The surface this binder covers lies on a bacterial four-helix bundle protein, and runs from the loop at the start of the chain across neighboring helices, where hydrophobic side chains sit among charged ones. The binder is a nanobody of 126 residues. All structures and binding outcomes described here come from computation, not measurement.

Target sequence: MQKFDLEDRTTEFAKRVIRLCKAVPKNSMNNRLIGQVVGSAGSVGANYREANDSLGKKDFVHRLKISRKESKEAIHWLELIAEANPELKTRMNDLFNEAKELRNILSAIIKKVEK

Starting nanobody: EVQLLESGGGLVQAGDSLRLSCAASGRAAQAGATGWFRQAPGKEREFVAAINNIRGSTYYADSVKGRFTISRDNAKNTVYLQMNSLKPEDTAIYYCAAGYIAKYTTYSDPEVYNYWGQGTQVTVSS

In silico complex, binder last:
Amino acid sequence: MQKFDLEDRTTEFAKRVIRLCKAVPKNSMNNRLIGQVVGSAGSVGANYREANDSLGKKDFVHRLKISRKESKEAIHWLELIAEANPELKTRMNDLFNEAKELRNILSAIIKKVEK
Amino acid sequence: EVQLLESGGGLVQAGDSLRLSCAASGRAAQAGATGWFRQAPGKEREFVAAINNIRGSTYYADSVKGRFTISRDNAKNTVYLQMNSLKPEDTAIYYCAAGYIAKYTTYSDPEVYNYWGQGTQVTVSS
């Protein structure tokens, strides 16, 4: 139906995280978790875009590793949101899978470029 | 769930033509590039051709340049490989792949393709 490049795909991931967070119950624990996951989800795409503006291979790989780190952190925060809000867990499955796919895509690019 | 489905393989004679199709669905349909790879028995998987799904630019292995043409139908999410002047050495399982080609990477690198079809057999007899 529609085509995404990786920049667009990372943005869509962050938008889906924001939509999930709107559905998370408001309390002091969840509010902290929401802040963390929105930050890491947004940083995946931000750092990938910075990598595309890199000044050479080393700079590019450095930025991609930060993007991948942010995707791993997003997975962590999603796991904590699911633990704190078990009723949302099934709804979150596709979002978990997308975060893991982004991590894996970024890992493949890093591996190739480092070699 | 199959996200890339190859079709169009078969048994042909040297000099014949075949057209392979790769139908994409799900997340594979959103990928930035589509490529064809092939693997003959006992050999490593090798790059054949690729197309940038956004800009339409095409890339070919030297062994197939001038004989094979890759093209795309955006409405159908389908990429085609037109194979002309087939040779016995073209005999292989042909795999469709989809992925994201990033800065400092090439279309010929199978490691940057994240989705793979099951393959379709092409056999060229002499």

Residues are numbered sequentially along each chain, not by an antibody scheme. The nanobody's CDR3 loop lies across the helices, with help from CDR1 and CDR2. Each trial makes a swap in the current lead, which at first is the starting design.

Trial 1, Y115M, is predicted to weaken binding. In CDR3, Y115 hydrogen-bonds to the target's R9 and E101, whereas methionine has no hydroxyl and finds no lasting contact. The binder's N114 picks up a hydrogen bond to E101, but this apparently does not make up for the tyrosine.

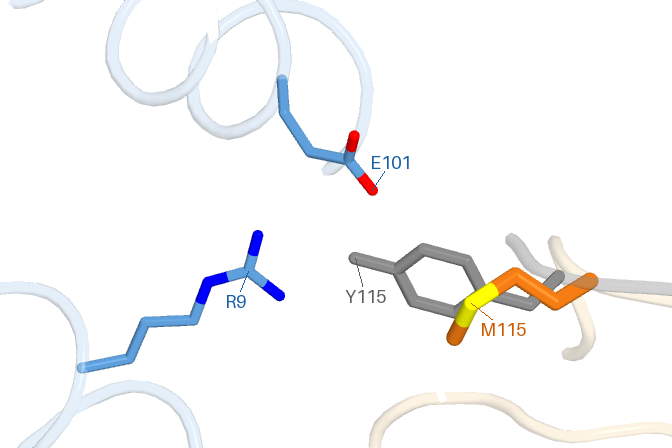
Y115M beside target R9 and E101, with the old side chain in gray, the new one in orange and target residues in blue. These views use one predicted model apiece and draw its polar contacts as dashes; the description keeps to bonds found in a majority of the models.

Trial 2 tests R27D, which is computed to be strongly unfavorable. R27 of CDR1 forms salt bridges with the target's D94 and E98 and rests against E101, although it also lies near the positive R9 and R16. With aspartate, the binder has no reliable placement on the target, plausibly because the acidic neighbors now repel it.

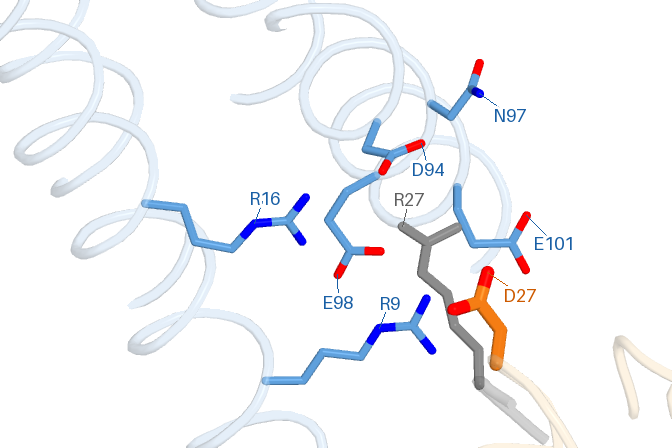
R27D with target R9, R16, D94, N97, E98 and E101.

In trial 3, Y104D is predicted to bind far worse. This CDR3 tyrosine lies against the target's G56, K57, F60 and V113, and the variant yields no convincing complex. A short, charged side chain is probably a poor cover for such a largely nonpolar patch.

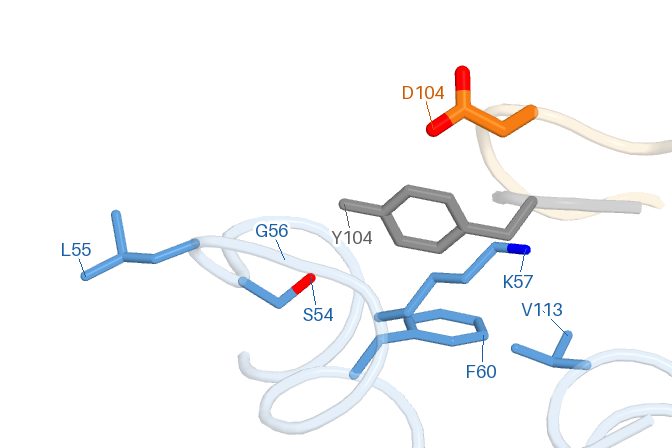
Y104D laid onto the earlier design's pose, with target S54, L55, G56, K57, F60 and V113.

Y115W, in trial 4, is predicted to impair binding severely. Tryptophan is aromatic but bulkier than tyrosine, and lacks the hydroxyl suited to the target's R9 and E101. No dependable binding geometry emerges. Taken with methionine, this suggests that the site wants tyrosine's particular shape and polar tip.

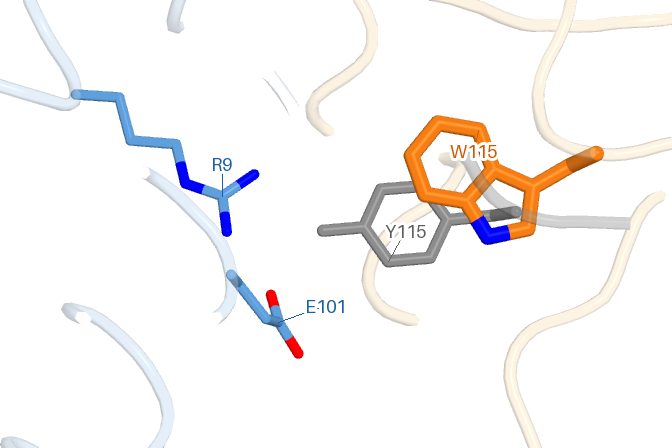
Y115W with target R9 and E101.

Trial 5 makes Y104S, and the variant is predicted to bind much worse. Serine offers a hydroxyl but no ring to spread over the target's F60 and V113, and the binder's position becomes uncertain. Since a neutral residue also fares badly, aspartate's charge is unlikely to be the whole explanation at this position.

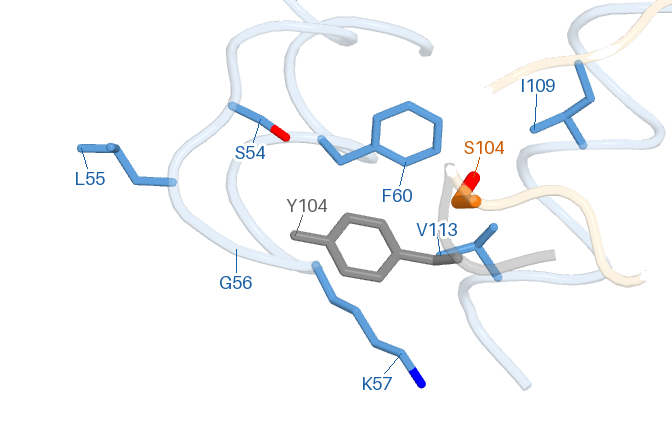
Y104S laid onto the earlier design's pose, with target S54, L55, G56, K57, F60, I109 and V113.

For Y100R, trial 6, the change is computed to be highly unfavorable. Y100 of CDR3 nestles against the target's D5, L6, R9 and I105 and hydrogen-bonds to R9. Arginine leaves no trustworthy pose to inspect, but it would replace that ring with a positive charge near R9 and hydrophobic side chains, a likely mismatch.

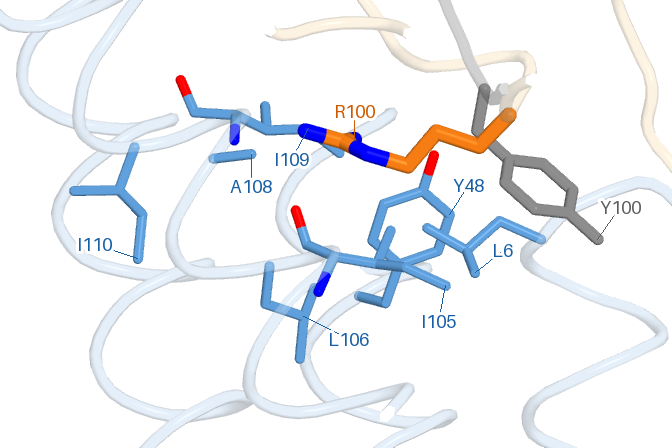
Y100R laid onto the earlier design's pose, with target L6, Y48, I105, L106, A108, I109 and I110.

Trial 7, K103Y, is predicted to weaken binding greatly. This CDR3 lysine leans on the target's F60 and hydrogen-bonds to the backbone of N52 and S54, where a helix ends. Exposed carbonyls at a helix end suit a positive amino group. A rigid, neutral tyrosine presumably cannot serve them as well, and the variant has no well-defined pose.

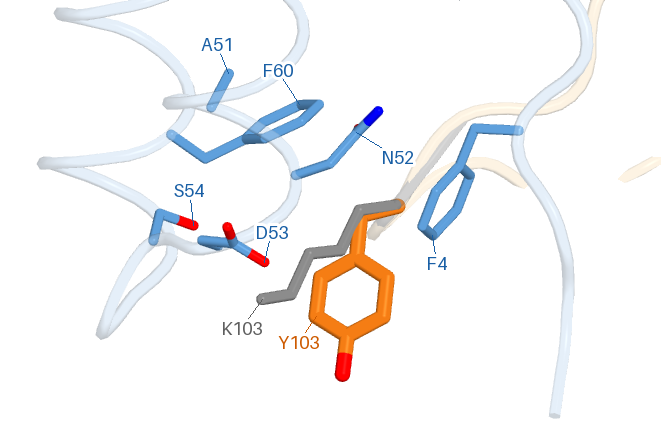
K103Y with target F4, A51, N52, D53, S54 and F60.

With A102H in trial 8, the design is predicted to bind worse. The CDR3 alanine touches the target's I109; histidine reaches F60 too, but the binder shifts. New hydrogen bonds form, including to the target's Y48 and K57, while the binder's K103 loses its bond to the N52 backbone and Y104 leaves V113. The larger residue seems to pry its neighbors out of place. None of the swaps so far is kept.

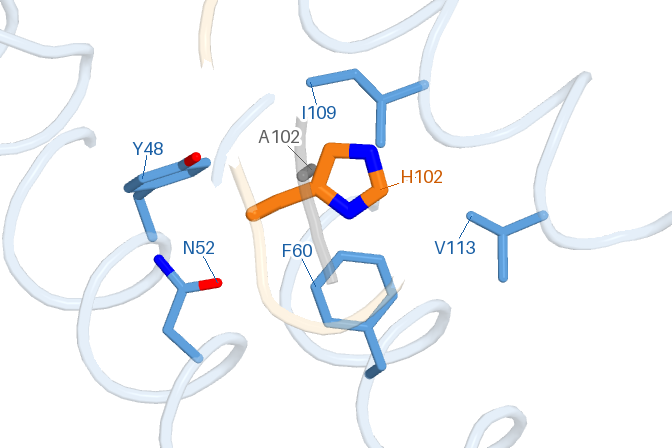
A102H with target Y48, N52, F60, I109 and V113.

Trial 9 introduces P110E, which is predicted to improve binding substantially. Neither proline nor glutamate at this CDR3 position holds a contact with the target, and the only gain is the binder's V112 settling against the target's I109. The contacts do not explain so large an effect, though removing proline may let the loop adjust. This variant becomes the current lead.

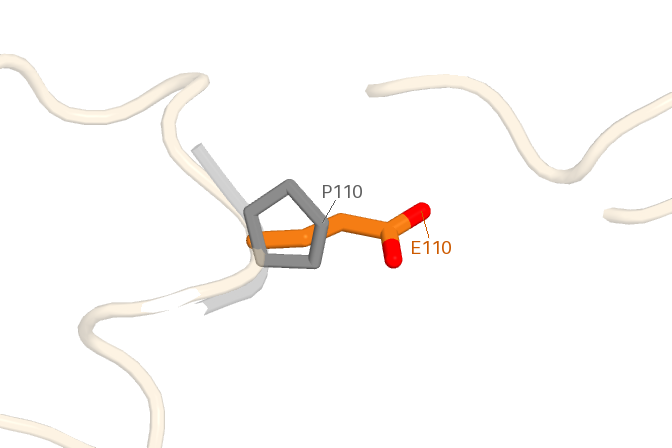
P110E, with no target residue close enough to be drawn.

Trial 10 applies Y104D to this lead and is computed to be very unfavorable. The ring that covered the target's G56, K57, F60 and V113 is gone, and again no credible complex results. P110E does not offset the loss, and the tyrosine stays.

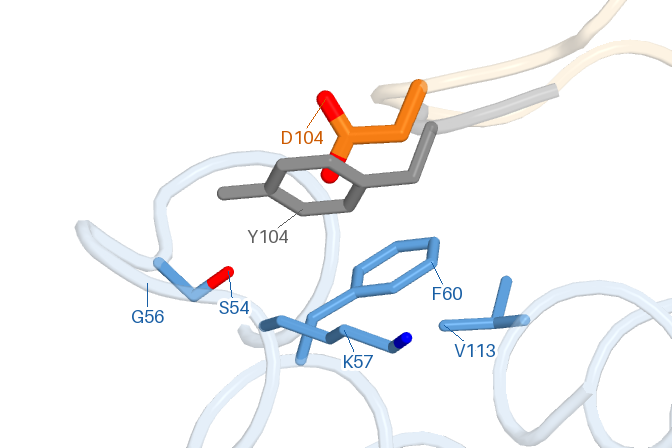
Y104D with target S54, G56, K57, F60 and V113.

N53Q, the swap in trial 11, is predicted to strengthen binding. The CDR2 asparagine has no persistent contact, but glutamine, longer by a methylene, reaches the target's K3. In CDR1, A29 and Q30 now meet the target's M1, and the A29 backbone hydrogen-bonds to K3. A closer hold on the target's opening loop appears to outweigh the loss of the binder's contacts from R27 to D94 and from V112 to I109. The swap joins P110E in the current lead.

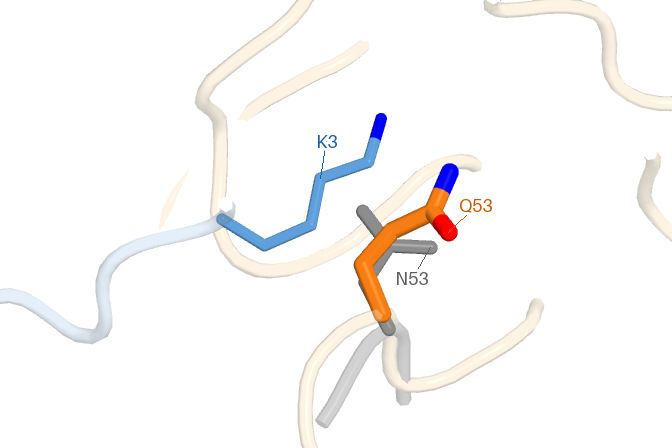
N53Q with target K3.

In trial 12, G32E is predicted to bind better. The CDR1 glycine only grazes the target's F4, whereas glutamate forms a backbone-to-backbone hydrogen bond with F4 and rests against D5. That bond does not use the acidic group, so the benefit may come from steadying a flexible loop more than from charge. G32E is carried forward as well.

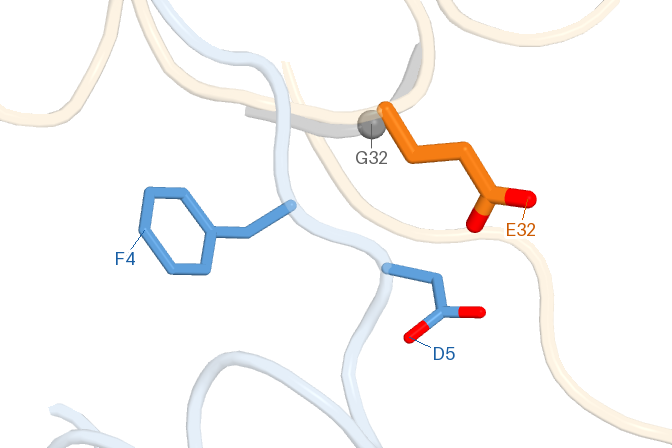
G32E with target F4 and D5.

Trial 13, R27S, is predicted to leave binding about the same. Serine gives up the salt bridge to the target's E98 and merely brushes R9, E98 and E101, but it also removes a positive charge from beside R9 and R16. These effects may cancel. Arginine thus looks dispensable in this lead, suggesting that the earlier trouble with aspartate came from adding an acid. The current lead keeps R27.

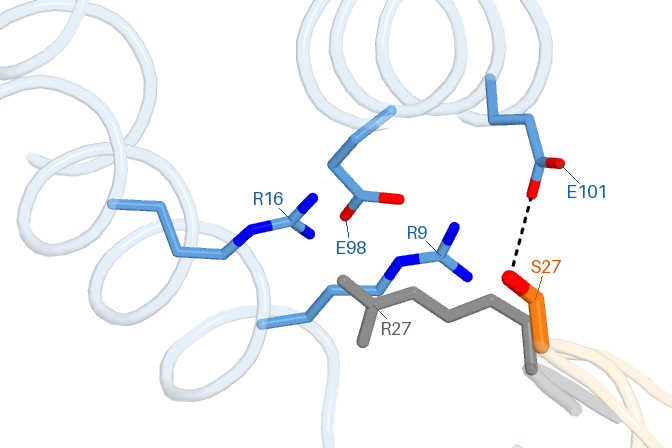
R27S with target R9, R16, E98 and E101.

Y100L is predicted to impair binding in trial 14. Leucine still fits against the target's D5, L6 and I105, but loses tyrosine's packing and hydrogen bond with R9. Hydrophobic bulk seems to do only part of the job, so the swap is dropped.

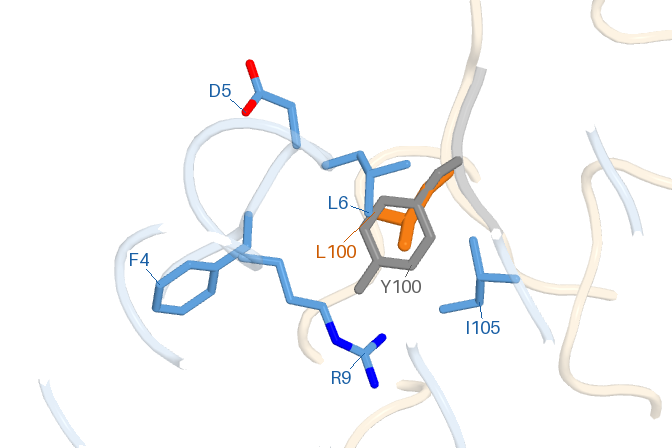
Y100L with target F4, D5, L6, R9 and I105.

Trial 15 puts Y104D into the current lead, and it is predicted to weaken binding. This time the complex holds, but aspartate only skims the target's K57, F60 and V113, and the binder's K103 loses its hydrogen bond to the N52 backbone. The added hold on the target's opening loop may soften the penalty, but tyrosine is still preferred and is retained.

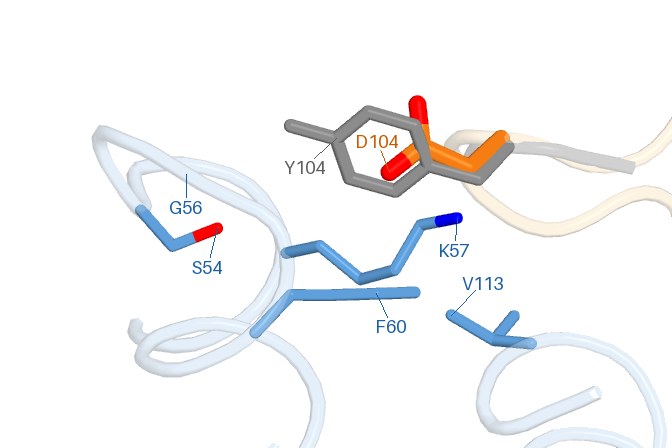
Y104D with target S54, G56, K57, F60 and V113.

The best design overall is G32E+N53Q+P110E, which has a confidently modelled interface and is predicted to bind far better than the start.

Its sequence: EVQLLESGGGLVQAGDSLRLSCAASGRAAQAEATGWFRQAPGKEREFVAAINQIRGSTYYADSVKGRFTISRDNAKNTVYLQMNSLKPEDTAIYYCAAGYIAKYTTYSDEEVYNYWGQGTQVTVSS

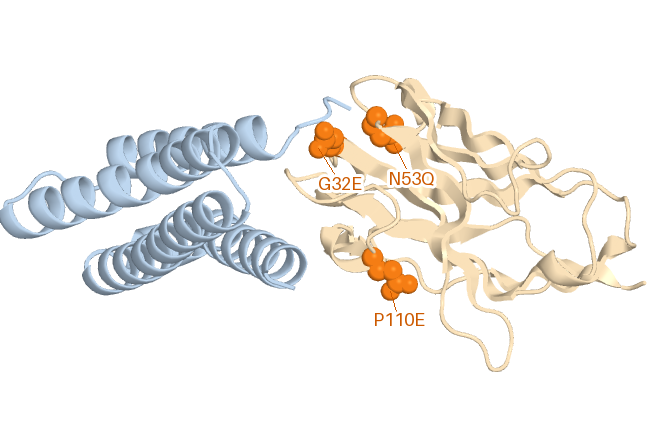
The whole final complex, with the target in pale blue, the binder in pale orange and side chains that differ from the start as orange spheres.

Against this target, the predictions favor an interface carried by CDR3. They favor tyrosine at binder position 100, to cover the target's L6 and I105 while bonding to R9; at 104, to cover F60 and V113; and at 115, to bond with R9 and E101. Position 103 suits a lysine that reaches the target's N52 and S54 backbone, and 102 a small side chain against I109. The binder's D109 and E111 pair with the target's K112 and K115, though no swap tests them.

Around this core, the predictions favor glutamate over proline at binder position 110, and glutamine at 53 and glutamate at 32 to engage the target's K3, F4 and D5. Position 27 accepts arginine or serine. They disfavor an acid there, extra bulk at 102, an aromatic in place of the lysine at 103, and every replacement tried for the tyrosines at 100, 104 and 115.